# Reading a minibinder interface on a GRAM domain protein

The target is a GRAM domain-containing protein from Bacillales, and the sequence shown may be one domain of it. The binding site consists mostly of β-strands, together with neighboring loops.

Target sequence: MTWLAAQPYYKVQREVSGLEQKTVVHDRTMYLYPDKIATERRQFPIGDVFDMSYRKMGGEGGMLYFHTKQGVYSYMVKDDPRNFIGAFKELVAGK

The binder is a 63-residue miniprotein with two helices followed by a short strand and a tail.

Starting binder: SPEARLRQRIFLRRTIVLAAITERVGKAAGMSDLEIRRAFMRRSRALARELGVNLIFPDNDND

A model of the two together, with the target as the first chain:
């Protein structure tokens, strides 16, 4: 299945093993398809997503928000997701 | 609902100021970029609760 756009994002997880606590970063990628946005653990039908927005925070990256029927989903990205957001908005405008 | 979309839009606008404050305070405290981002996430969660916005961090999903 061919995606229209791809956006790297990451997940930060605190792992506890015995008396130790450490921070683990998991690199992920989300994909825009004509009918959905696919992430590691969930898919968003395009009709459920009203908009996307971005807040640059903490260096080069920041927070990518999906404004959806269920609420605002927040993803951490390492770079400006302007191309991914642009592709999404063009897709929605064509519908 | 239109009310929920409006509250989400208000949340978005409020995060502009929140991000600026969080970064300024964090840098003065010697925090790393990641630590600043996590602080912003915590404060954003509190703001969302205040505004009645369901703010979802996918890392908190079951499994």
């Amino acid at each position: 299945m061919t995606w229209l756009a791809a956006q790297p994002y990451y997940k930060v997880q605190r792992e506890v093993s015995g008396l130790e606590q450490k921070t683990v970063v998991h690199d992920r990628t989300m994909y825009l398809y004509p009918d959905k946005i696919a992430t590691e653990r969930r898919q968003f039908p395009i009709g459920d997503v009203f908009d996307m927005s971005y807040r640059k925070m903490g260096g080069e990256g920041g927070m990518l928000y999906f404004h959806t029927k269920q609420g605002v989903y927040s993803y951490m990205v390492k770079d400006d997701p302007r191309n991914f957001i642009g592709a999404f908005k063009e897709l929605v405008a064509g519908k | 609902s239109p009310e929920a979309r409006l509250r989400q839009r208000i949340f978005l606008r409020r995060t502009i100021v929140l991000a600026a404050i969080t970064e300024r305070v964090g840098k003065a405290a010697g925090m790393s970029d990641l630590e600043i981002r996590r602080a912003f996430m915590r404060r954003s969660r509190a703001l969302a609760r205040e505004l009645g916005v369901n703010l979802i961090f996918p890392d908190n999903d079951n499994d």

All structures here are models, and the effects on binding are estimated from them without any experimental test. Each mutant is compared with its parent, the best design up to that point.

## P58G

What happens when the proline just after the binder's strand becomes glycine? The mutant is predicted to bind better. Proline rests against target Y75, whereas glycine hydrogen-bonds backbone to backbone with target S74, and neighboring binder D59 reaches target Y9 and R41. Glycine has the amide hydrogen that proline lacks, and its flexibility probably helps extend the strand pairing. This mutant becomes the parent.

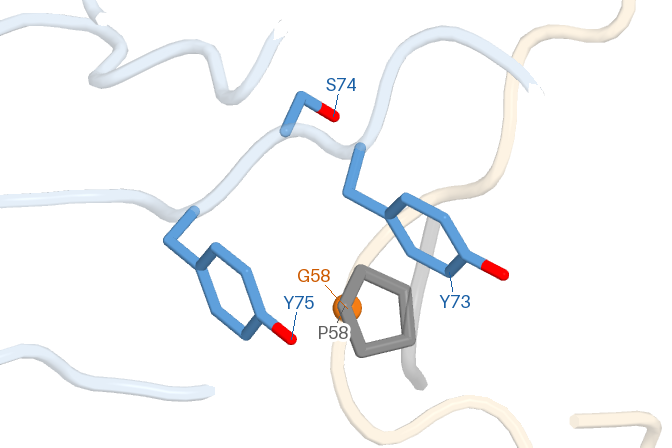
P58G beside target Y73, S74 and Y75, with the old side chain in gray, the new residue in orange and target residues in blue. Dashes in these pictures mark polar contacts in a single prediction; the text counts only contacts that most of the models share.

## I36W + M41Y + I56P

How do two aromatics in helix 2 and a proline in the strand fare? The predicted effect is strongly negative. In the parent, binder I36 touches target M57, binder M41 touches target M63 and M76, and the binder I56 backbone pairs with target V72 and S74. The mutant cannot be placed reliably on the target. Proline could disrupt the pairing and the rings could crowd the methionines, but these effects cannot be separated.

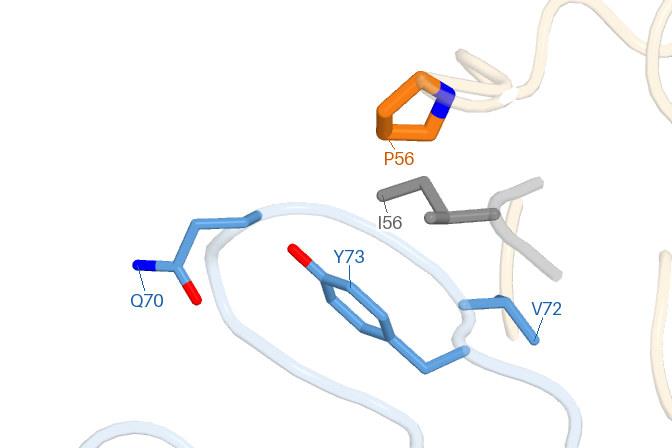
I56P near target Q70, V72 and Y73, with the mutant laid onto the parent's pose.

## L12A + A19I + G58I

What if helix 1 loses bulk at one position and gains it at another, while binder G58 becomes isoleucine? Predicted binding is weaker. Binder A12 keeps the backbone hydrogen bond to target R55 but loses leucine's contacts with target Y65 and H67. Binder I19 adds contact with target R55, and binder I58 touches target Y75 while retaining its backbone pairing. The lost packing may outweigh these gains, though no mutation is isolated.

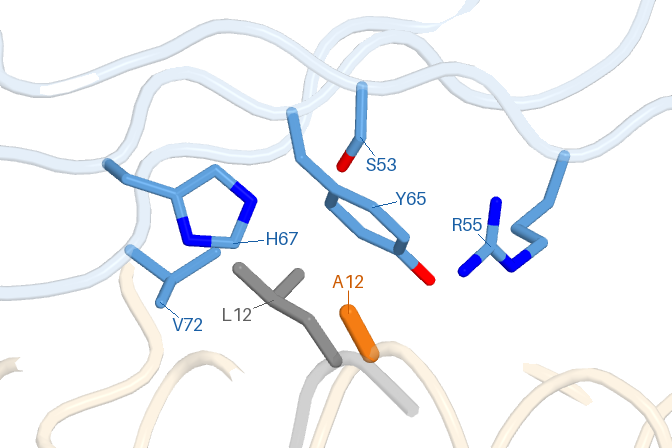
L12A with target S53, R55, Y65, H67 and V72.

## Q8Y + E23T + D59E

What follows from two changes in helix 1 and a longer acid in the tail? The mutant is predicted to bind far worse. Binder Y8 loses glutamine's hydrogen bond to target H67, although binder T23 gains one to the target G58 backbone. Binder E59 merely touches target K11, giving up aspartate's salt bridge to target R28 and hydrogen bonds to target Y9 and the R41 backbone. These polar interactions plausibly need precise reach, but the blame may be shared.

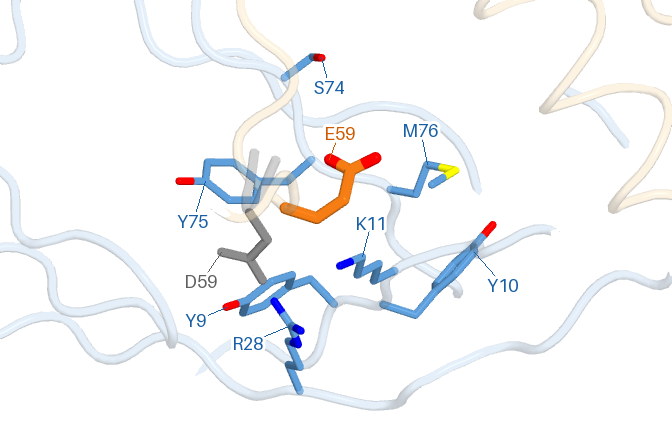
D59E with target Y9, Y10, K11, R28 and S74 to M76.

## T15W

What does tryptophan do in the middle of helix 1? Its predicted effect is large and negative. Binder T15 hydrogen-bonds to target R55. Tryptophan instead lies against target R55 and Y65, bonding to the latter, while binder L12 loses its backbone bond to target R55. The bulky ring probably disturbs how the helix sits around this arginine.

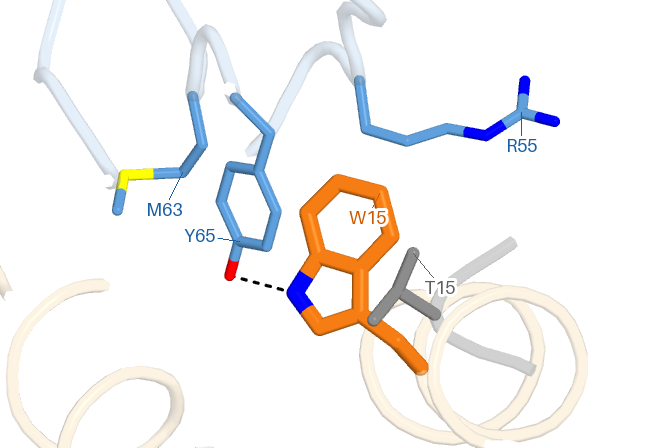
T15W with target R55, M63 and Y65.

## R5E

Does reversing a charge near the start of helix 1 matter? Here the mutant is predicted to bind more weakly. Binder R5 lies against target F50, while glutamate makes no lasting contact. Arginine's long, cationic side chain suits an aromatic ring, so losing that contact is a reasonable explanation.

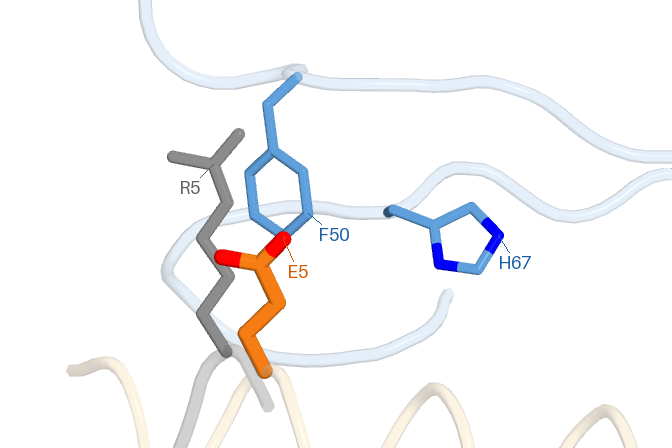
R5E near target F50 and H67.

## R37E

And the same reversal in helix 2? Predicted binding is about unchanged. Like arginine, binder E37 hydrogen-bonds to target Y10 and touches target M57, but it drops the bonds to the backbone of target M57 and G58. With contacts also shifting along helix 1, neither those bonds nor the positive charge appears essential. The parent stays.

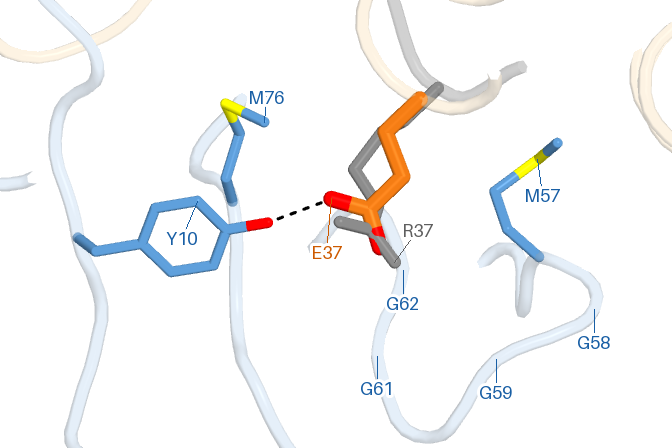
R37E with target Y10, M57, G58, G59, G61, G62 and M76.

## A19R

What if a small alanine in helix 1 grows into arginine? The predicted effect is negative. Binder R19 retains alanine's contact with target M57, adds one with target R55 and hydrogen-bonds to the target K56 backbone. These gains do not explain the result, though placing a positive charge beside target R55 may carry a cost.

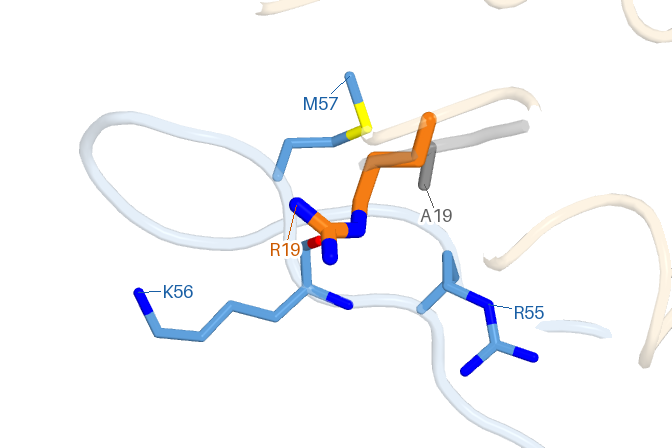
A19R with target R55, K56 and M57.

## I16E + K27E + I36A

How does the binder respond to two new glutamates in helix 1 and an alanine in helix 2? It is predicted to bind much more weakly. Binder position 16 loses contact with target R55, and position 36 with target M57, while position 27 has no stable contact before or after. The binder shifts on the target, perhaps because the two isoleucines help seat its helices, but their individual roles are unresolved.

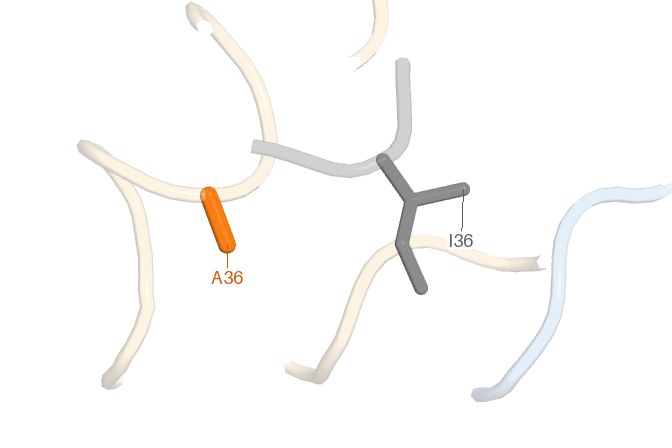
I36A with the parent laid onto the mutant's pose and no target residue close enough to draw.

## R37M

What about methionine at binder position 37? This mutant is predicted to bind more tightly. Methionine gives up arginine's hydrogen bonds, keeps contact with target M57 and adds target G62 and M76. Since arginine and glutamate perform alike here, a flexible nonpolar chain seems to suit this methionine-rich patch better than either charge. The parent now carries P58G + R37M.

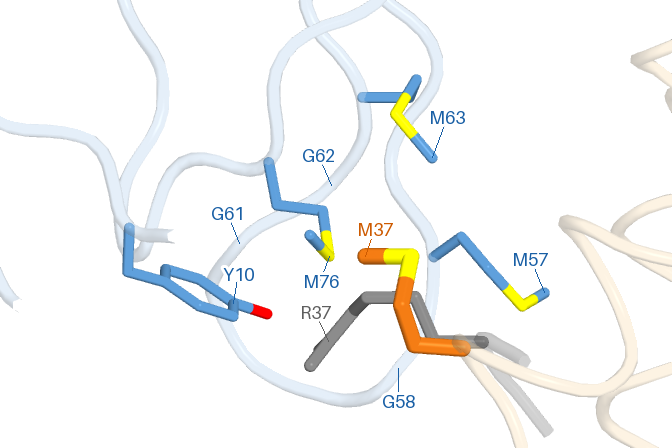
R37M with target Y10, M57, G58, G61, G62, M63 and M76.

## E23P

What does proline do late in helix 1? Predicted binding worsens. Binder P23 keeps glutamate's contact with target M57 and adds target G58, which binder D33 stops touching. Proline cannot donate a helical hydrogen bond, so the cost may lie in the helix itself.

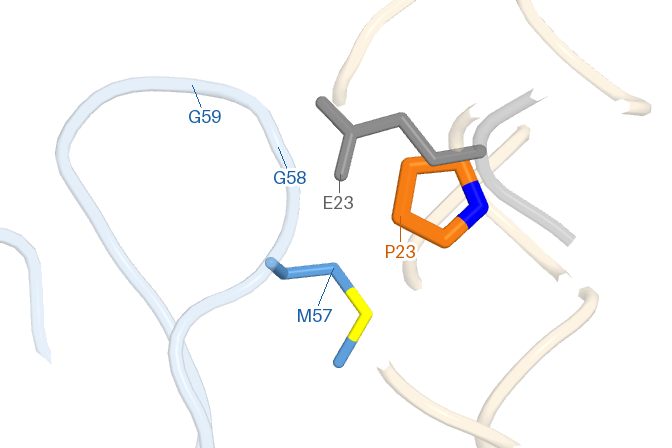
E23P beside target M57, G58 and G59.

## I56V

Does removing one carbon from a strand side chain register? Yes, the predicted effect is negative. Binder V56, like isoleucine, pairs with target V72 and S74 and touches target Y73. These unchanged partners offer no clear explanation, although valine may cover the tyrosine less fully.

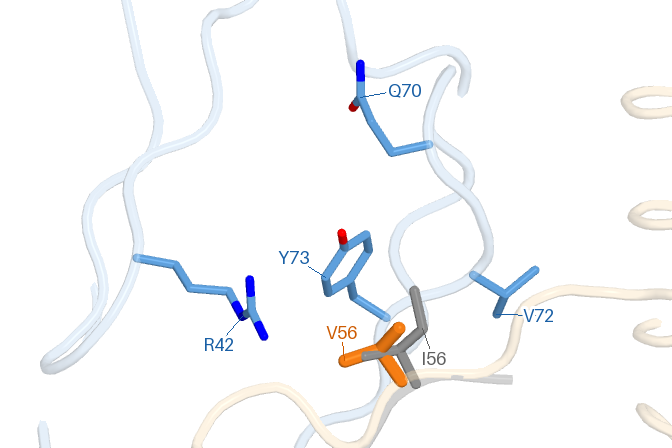
I56V with target R42, Q70, V72 and Y73.

## L12F + K27R + R49K

What comes of an aromatic in helix 1 combined with a swap of basic residues in each helix? The predicted effect is positive. Binder F12 retains leucine's contacts with target S53 and Y65 and its backbone bond to target R55, while adding packing against target Y54 and R55. Binder R27 only grazes target G58 and G59, and binder position 49 still makes no lasting contact. The credit belongs to the set, and all three mutations enter the parent.

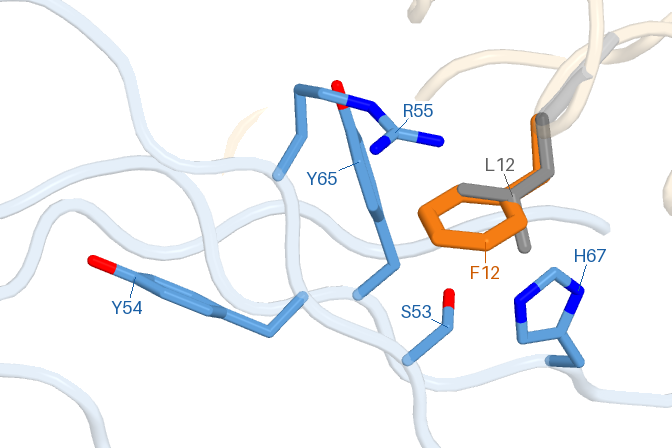
L12F with target S53, Y54, R55, Y65 and H67.

## R5E in the current parent

How does R5E behave in this background? Predicted binding hardly changes. This time binder E5 stays against target F50, as arginine does. Taken together, the two R5E mutants suggest that keeping this contact matters more than the charge. The parent retains R5.

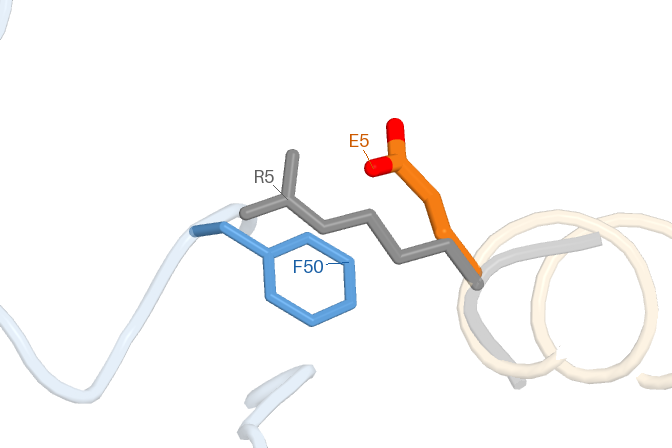
R5E beside target F50.

## F12V

What if binder F12 shrinks to valine? The predicted effect is roughly neutral. Valine keeps the backbone bond to target R55 but loses the ring's packing against target S53, Y54, R55 and Y65. The contacts do not explain this tolerance, which cautions against crediting phenylalanine alone for the earlier gain. The parent keeps F12.

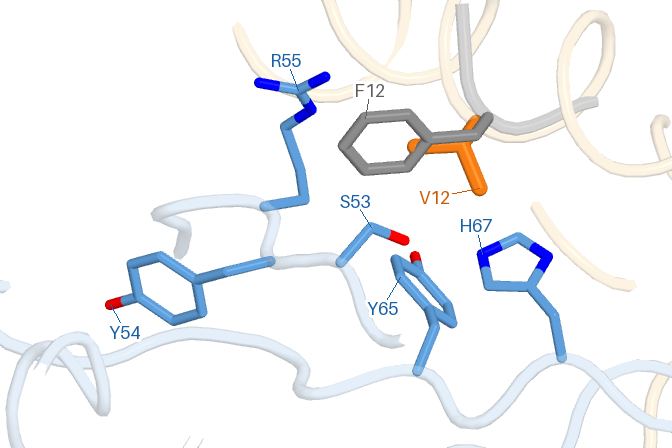
F12V with target S53, Y54, R55, Y65 and H67.

## D33S

How does serine compare with aspartate early in helix 2? The two are predicted to bind about equally well. Binder S33 keeps the contact with target G58 and adds a hydrogen bond to its backbone. That bond may simply replace one to water, and the mutation is not carried forward.

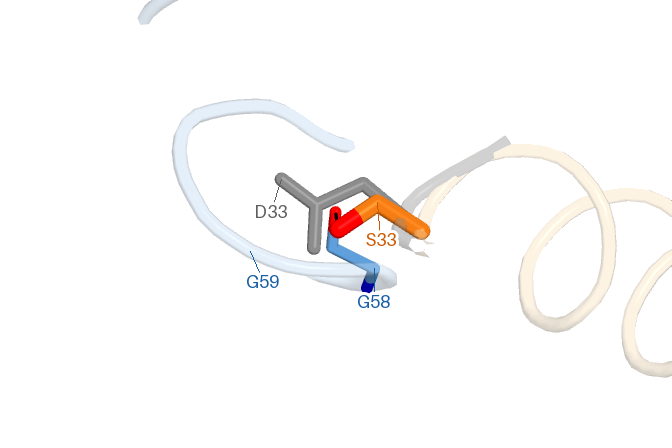
D33S beside target G58 and G59.

## D63N

What does neutralizing the binder's C-terminal side chain do? It leaves predicted binding much the same. Binder D63 only brushes target R41 and R42, and asparagine only brushes the latter, so there is probably little to gain or lose. The parent stands.

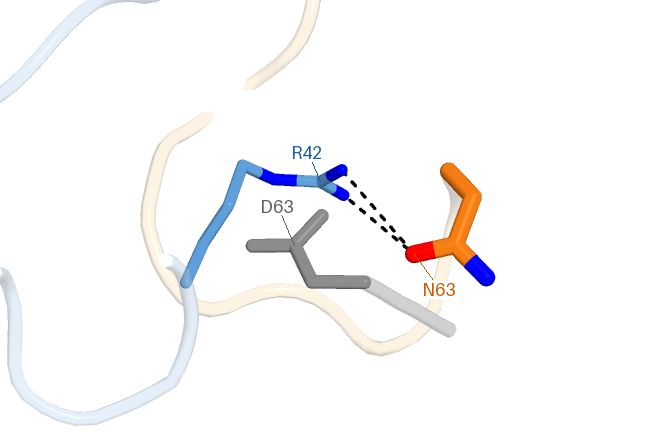
D63N near target R42, with the parent laid onto the mutant's pose.

## What the predictions favor

The best design of the series carries L12F + K27R + R37M + R49K + P58G. Its interface is modeled with confidence, and it is predicted to bind far better than the starting binder.

Best design: SPEARLRQRIFFRRTIVLAAITERVGRAAGMSDLEIMRAFMRRSRALAKELGVNLIFGDNDND

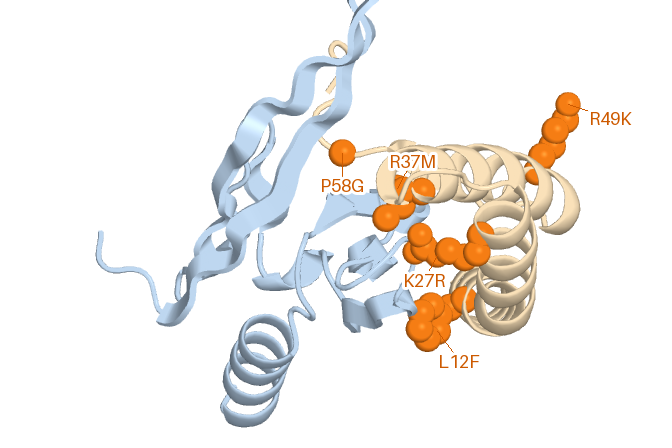
The whole complex, with the target in pale blue, the binder in pale orange and side chains that differ from the start as orange spheres.

The predictions favor a binder strand that pairs with target V72 and S74, with isoleucine over valine at binder position 56 and glycine over proline at 58. In helix 2, they favor methionine at binder position 37, which joins binder I36, F40 and M41 in a nonpolar surface against target M57, M63 and M76. Binder Q8 and D59 supply polar links to target H67 and R28, respectively, although the case for keeping them, like that for binder I16, I36 and M41, rests on combined mutations.

Near target R55, the predictions favor the binder's small T15 and A19 over tryptophan and arginine. Binder position 5 does best when it stays against target F50, while position 12 accepts phenylalanine or valine, and positions 33 and 63 tolerate neutral polar replacements. The models argue against proline within helix 1 and probably within the paired strand, and against assuming that an added contact improves a design.